The binder covers a surface of the DUF1543 domain-containing protein from Rickettsia made up of a helical stretch, neighboring strands and loops. The binder is a 72-residue miniprotein that faces this surface with three strands and a helix. All structures here are modeled, so every effect on binding is a prediction and none is a measurement.

Target sequence: MKFFENQNNNKPKLFIFYLGGKIDKCNIEIHDVIFVVGQTDIEIANKIKEKWIGNIKSLHIDSWFMIENVDGFEIEVNQGKLKSTSNNLFFVNLGYYLQGIFGESHFMTLTVAKSRAEAIKIARNKLFANHQMLHTDNIYDIDECIRIEQIENYHISLKYTGTAKLNAISNGYQKLSY

Starting binder: MKSFEEEVAELLRRYPNVERFRIVSDPNYKLVAIRFREGGKTKLVVLIVHRREGETDEDQFRRMRRMIREVL

Predicted starting complex, target first:
Amino acid sequence: MKFFENQNNNKPKLFIFYLGGKIDKCNIEIHDVIFVVGQTDIEIANKIKEKWIGNIKSLHIDSWFMIENVDGFEIEVNQGKLKSTSNNLFFVNLGYYLQGIFGESHFMTLTVAKSRAEAIKIARNKLFANHQMLHTDNIYDIDECIRIEQIENYHISLKYTGTAKLNAISNGYQKLSY
Amino acid sequence: MKSFEEEVAELLRRYPNVERFRIVSDPNYKLVAIRFREGGKTKLVVLIVHRREGETDEDQFRRMRRMIREVL
Repeated sequence: MKFFENQNNNKPKLFIFYLGGKIDKCNIEIHDVIFVVGQTDIEIANKIKEKWIGNIKSLHIDSWFMIENVDGFEIEVNQGKLKSTSNNLFFVNLGYYLQGIFGESHFMTLTVAKSRAEAIKIARNKLFANHQMLHTDNIYDIDECIRIEQIENYHISLKYTGTAKLNAISNGYQKLSY
Repeated sequence: MKSFEEEVAELLRRYPNVERFRIVSDPNYKLVAIRFREGGKTKLVVLIVHRREGETDEDQFRRMRRMIREVL
């Protein structure tokens, strides 16, 4: 797995990983989303293994990206504590049901917002934009809304840039090789 | 006086490659979702501007317009 183009002199970066694998007594795979800060591929891989709660032999990555831009804000990683600001970074997982489809569907997104309530509202609007056909009677449930402000000793801050740049999402099953 | 929604809609209608759009005007943020064609492919983008201290809807439109022009 290669998360950085160069293994030297990287600033700490924030990553999101969608993990999958087996856990005892489950009929289907479990999945989890984790947030990791690191400066090298090896450091990131080790932190992924430390956070995984399932069978290590079954551990794989289904999706990941470096979180660089969200909602016109650039994401910065700092080692010292920072003054609180009005806007924060959130991860929101919305559950919903499609008629005729077995099981709950999920829409996962990052938002910048002033509160948990605002983050959920923005995420719902993003879900509508991505699915366009989900009218009124769809049932939305908030599975998770996580404020991402500190990972270990690193603090996450937001710098407004107004950019429309998107993060480069990597999709596809990959075993963690290290 | 034109609303944020009217101004964005007028701007987007000038782009022949825009197929569909959605505008959300909240007191604290403006969100514009755009489905458009580029290179024979359909793309979807969601743009947001959060209201900053002392900003008017017109200020938010100007920031949104810049983002739209960057993407389209």

Mutations are always in the binder. Each variant is compared with the baseline, the best design up to that point.

## Positions 22, 48 and 70

What do Arg22Ser, Ile48Glu and Glu70Ser do together? They are predicted to weaken binding greatly. Arg22 and Ile48 only graze the target in the baseline, while Glu70 hydrogen-bonds to the backbone of target Ala164. The variant cannot be placed reliably, and no single mutation can be blamed.

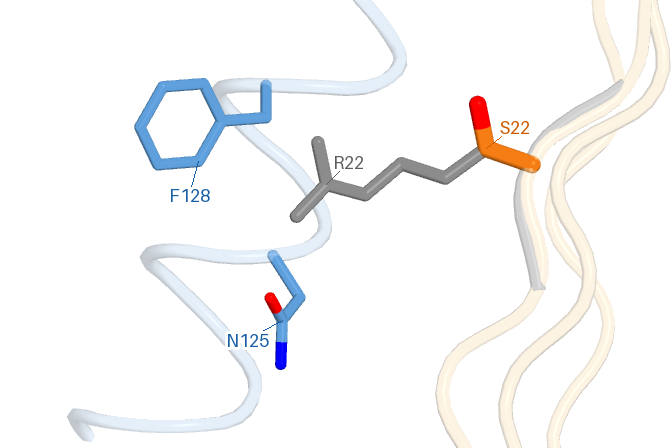
Arg22Ser near target Asn125 and Phe128, with the variant laid onto the earlier pose, the old side chain gray, the new one orange and target residues blue. Dashes in these pictures mark polar contacts in a single prediction; the discussion ignores those that don't recur across predictions.

## Positions 26, 48 and 52

How does Asp26Asn with Ile48Lys and Arg52His fare? It is expected to be a much weaker binder, with an uncertain binding mode. Asp26 had formed a salt bridge with target Lys121, and Arg52 had rested against target Tyr160. Losing the bridge or bringing lysine near target Lys126 might contribute.

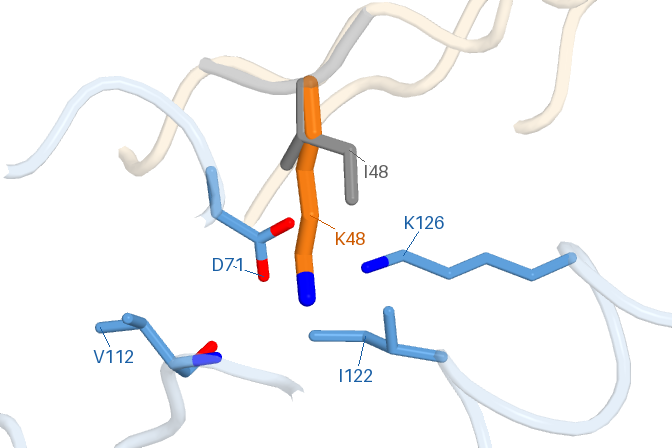
Ile48Lys, laid onto the earlier pose, near target Asp71, Val112, Ile122 and Lys126.

## Position 45

Does Val45Ala matter? Predicted binding is essentially unchanged, and the baseline stays. Neither side chain on this third-strand site touches the target consistently, although binder His50 loses contact with target Asp71.

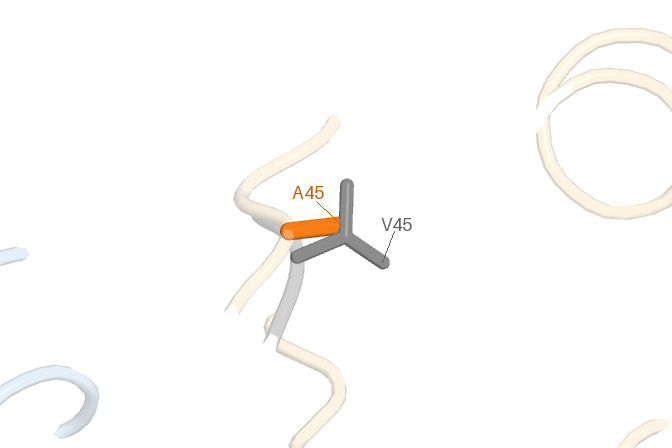
Val45Ala, with no target residue close enough to be drawn.

## Position 67

What follows from Met67Phe, in the second helix? The calculation strongly disfavors it and finds no dependable arrangement. Met67 lies against target Ala164, where a rigid ring may fit less readily than a flexible chain.

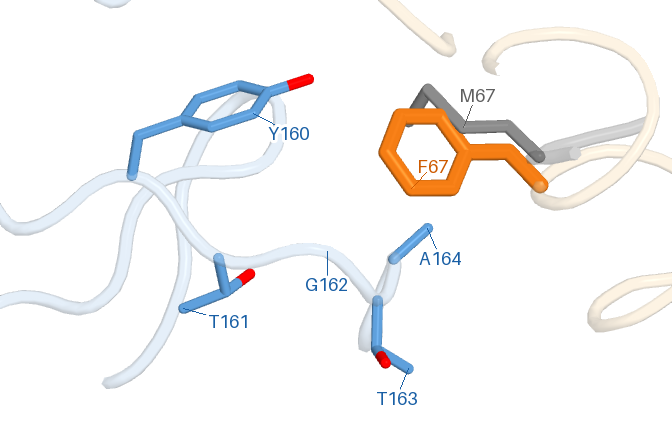
Met67Phe beside target residues Tyr160 through Ala164.

## Position 24

What about Val24Pro? It is predicted to diminish binding sharply, leaving the complex ill-defined. Val24 touches target Asn125 from the first strand. Proline lacks a backbone NH and may distort that strand.

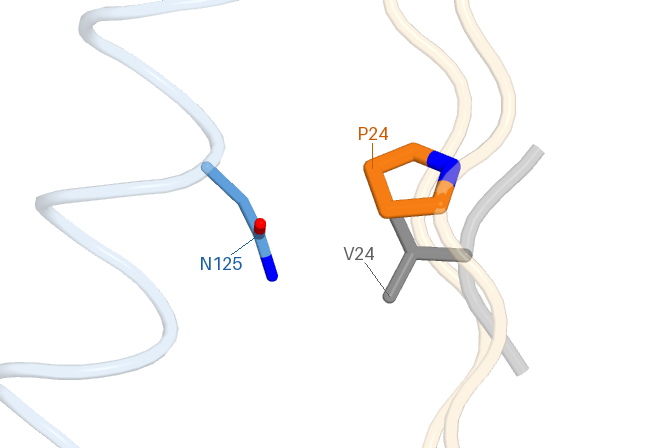
Val24Pro next to target Asn125.

## Position 50

How does His50Met compare? Much weaker binding is expected, and no convincing complex emerges. From the third strand, His50 contacts target Asp71 and Val112 and hydrogen-bonds to the Val112 backbone. Methionine offers bulk but probably cannot replace that bond.

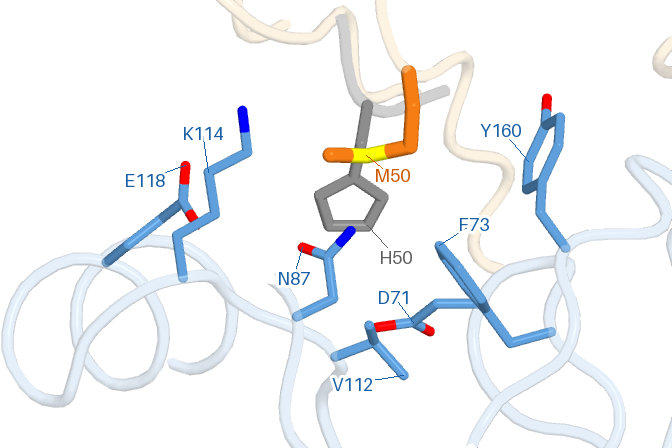
His50Met among target residues including Asp71, Phe73, Val112 and Tyr160.

## Positions 33 and 44

What happens with Ala33Gly and Leu44His? The pair is predicted to strengthen binding greatly and becomes the baseline. The mutated strand positions now only brush their target partners, Ala129 and Asn130 respectively, and binder Tyr29 leaves target Glu118.

Elsewhere, binder Arg22 gains a hydrogen bond to the backbone of target Phe128, Leu31 reaches target Lys126, and Val71 reaches target Ala164. The sheet may be settling differently, though neither mutation can take the credit alone.

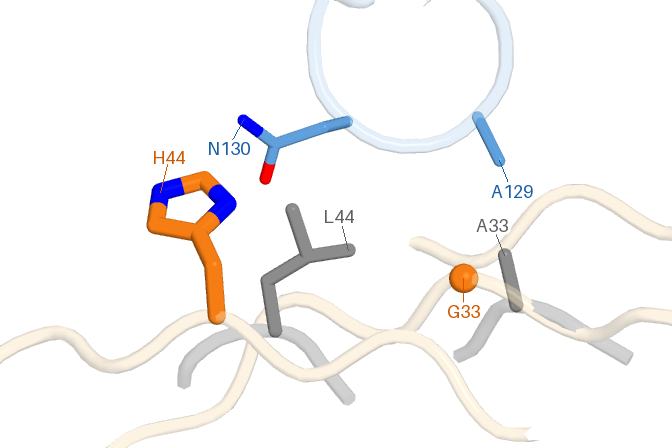
Leu44His and Ala33Gly opposite target Ala129 and Asn130.

## Tyrosine at 67

What does Met67Tyr do on this baseline? It is predicted to weaken binding considerably. Tyrosine keeps methionine's contacts with target Gly162 and Ala164 and adds Thr163, while binder Val45 reaches target Leu166. However, binder Arg66 and Glu70 lose their hydrogen bonds to target Thr161 and Thr163, suggesting that the ring unsettles its neighbors.

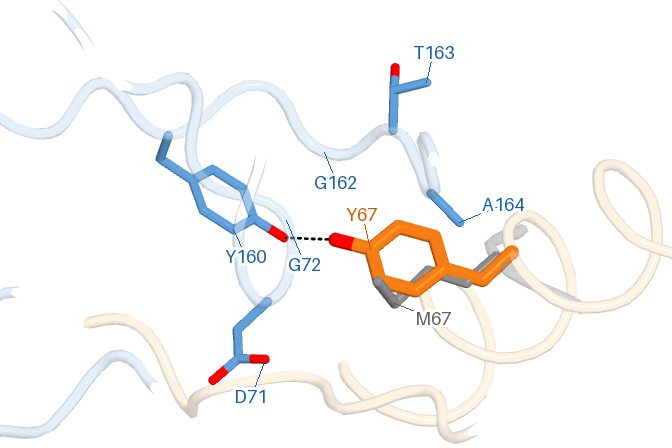
Met67Tyr near target Asp71, Gly72 and Gly162 through Ala164.

## Position 20

How does Arg20Tyr turn out? It is predicted to boost binding and is carried forward. This first-strand residue gives up its hydrogen bond to target Gln132 but still lies against it, and binder Arg35 now supplies a bond there. A flat ring plausibly suits the glutamine's flat amide.

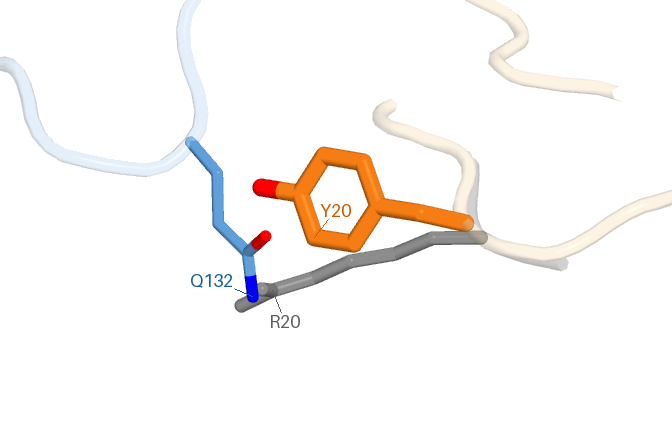
Arg20Tyr beside target Gln132.

## Position 67 with Tyr20 present

And Met67Tyr in this new setting? Again the calculation strongly disfavors it. The ring spans target Gly162 to Ala164, and binder Arg66 gains a bond to the Gly162 backbone. Yet Glu70 lets go of target Thr163, and Arg63 no longer rests against target Tyr160.

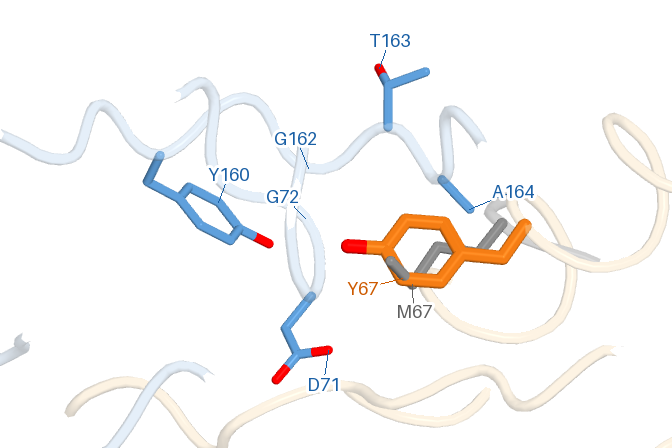
Met67Tyr near target Tyr160 and Gly162 through Ala164.

## Lysine at 20

What is the effect of Tyr20Lys? The variant is expected to be a weaker binder. Tyrosine sat against target Gln132, whereas lysine finds no lasting partner, perhaps because it lacks a flat face.

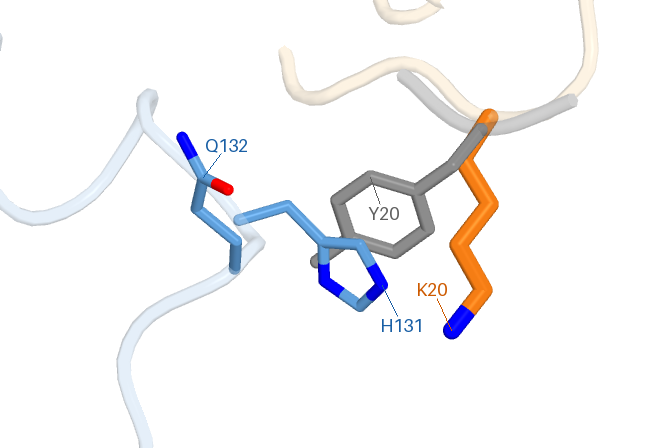
Tyr20Lys near target His131 and Gln132.

## Positions 66, 67 and 70

What do Arg66Ser, Met67Thr and Glu70Gln do to the second helix? They are predicted to diminish binding severely. Ser66 loses arginine's bond to the target Thr161 backbone, and Thr67 keeps target Ala164 but not Gly162. Gln70 merely skims target Thr163 and Ala164, where glutamate made hydrogen bonds. Binder His50 also shifts from target Asp71 and Val112 toward Phe73. These losses cannot be apportioned among the mutations.

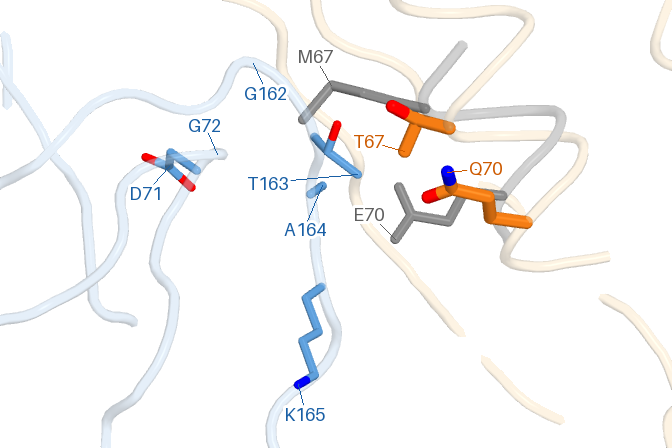
Glu70Gln and Met67Thr facing target Gly162 through Lys165.

## Positions 35 and 67

What if Arg35Leu accompanies Met67Tyr? Binding is predicted to weaken, though less than with Met67Tyr alone. Leu35 cannot make arginine's bond to target Gln132, and with Tyr67 present, Glu70 again loses its bond to target Thr163. Binder His44 gains hydrogen bonds to target Ala129 and Asn130, which may partly compensate.

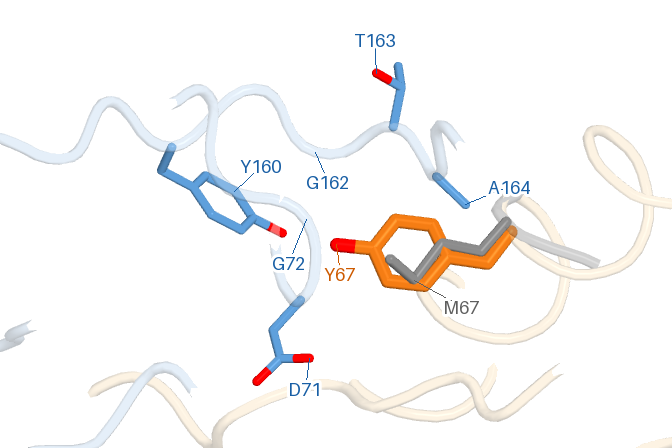
Met67Tyr near target Asp71, Tyr160 and Gly162 through Ala164.

## Positions 31, 46 and 52

How do Leu31Ile, Val46Ile and Arg52Phe fare together? The calculation favors them, and all join the baseline. Ile31 keeps target Asn125 but releases Lys126. Ile46, on the third strand, extends valine's contact with target Lys126 to Phe107 and Asn130. Phe52, in a loop, meets target Tyr160 as arginine did. Fuller nonpolar packing is a plausible reason, but no mutation is tested separately.

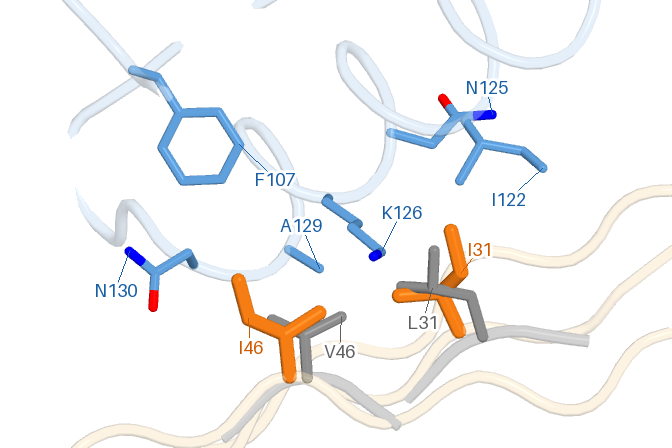
Leu31Ile and Val46Ile near target Phe107, Asn125, Lys126 and Asn130.

## Phenylalanine at 20

Does Tyr20Phe make a difference? Expected binding stays about level, so tyrosine is kept. The ring moves from target Gln132 to His131, which suggests that an aromatic side chain matters more here than the hydroxyl.

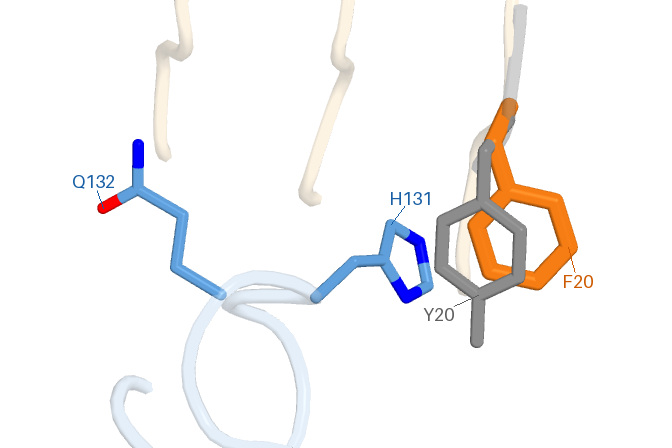
Tyr20Phe beside target His131 and Gln132.

## Positions 47, 48 and 70

What comes of Leu47Glu, Ile48Ala and Glu70Tyr? This is expected to be a far weaker binder. Leu47 had only light contact with target Ala164. Glu47 bonds to the backbone of target Asp71 but brings like charges together. Ala48 adds a backbone bond to that aspartate while losing target Ile122. Tyr70 lies against target Thr163 and Ala164 without glutamate's hydrogen bonds. Any of these costs could contribute.

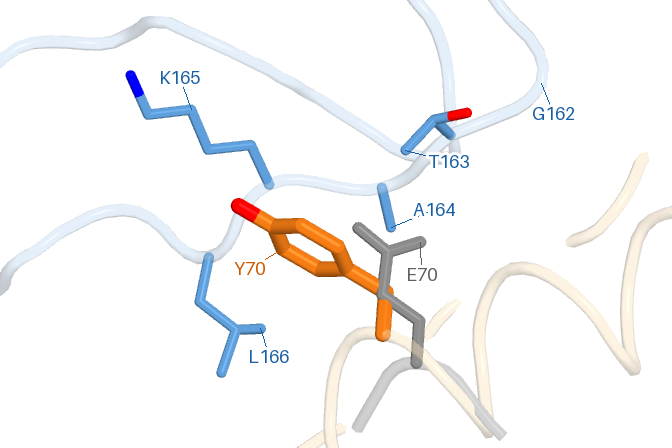
Glu70Tyr along target Gly162 through Leu166.

## Positions 45, 63 and 70

What about Val45Ala with Arg63Gln and Glu70Lys? The combination is predicted to weaken binding substantially. Val45 touches target Leu166 in this baseline, and alanine does not, so its earlier neutrality may not carry over. Gln63 loses arginine's hydrogen bond to target Tyr160, and Lys70 scarcely reaches target Thr163 and Ala164. Binder His50 again drifts toward target Phe73. The individual effects remain unresolved.

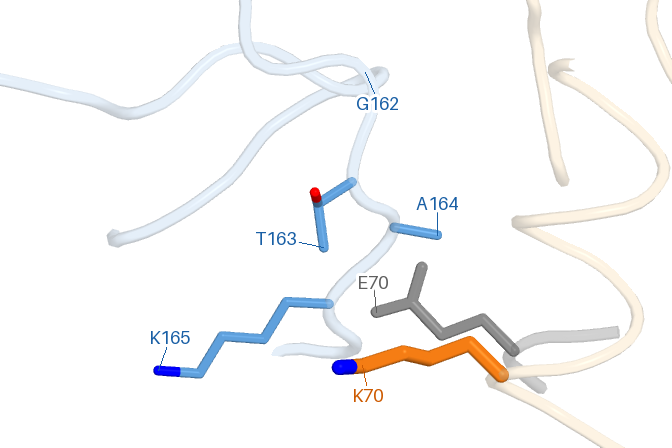
Glu70Lys near target Gly162 through Lys165.

## What the target wants

The best design carries Arg20Tyr, Leu31Ile, Ala33Gly, Leu44His, Val46Ile and Arg52Phe. It is predicted to bind much more strongly than the starting binder, through a confidently modeled interface.

Final binder: MKSFEEEVAELLRRYPNVEYFRIVSDPNYKIVGIRFREGGKTKHVILIVHRFEGETDEDQFRRMRRMIREVL

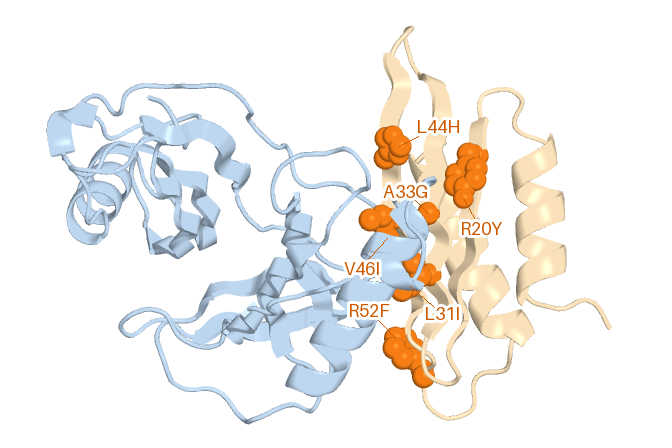
The final complex, with the target pale blue, the binder pale orange and side chains that differ from the start as orange spheres.

Along the target's helical stretch and adjoining loop, the predictions favor an aromatic ring at binder position 20, near target His131 and Gln132. They also favor Gly33 with His44 as a pair, and the nonpolar Ile31, Ile46 and Phe52 as a group. Binder Arg22, Asp26, Tyr29 and Arg35 provide polar links to the target's Phe128 backbone, Lys121, Asn125 and Gln132, respectively, while Val24 and Ile48 add nonpolar contact.

On the other side, the predictions favor hydrogen-bonding His50 at target Val112 and flexible Met67 against target Gly162 and Ala164. They also support keeping Arg63 at target Tyr160 and Glu70 at target Thr163 and Ala164, although these are replaced only in combinations.

The calculations argue against rings at binder position 67, proline at 24, methionine at 50 and lysine at 20. Every variant that replaces Ile48 or Glu70 is also disfavored, and added contacts appear to be a poor trade when they cost the second helix its hydrogen bonds.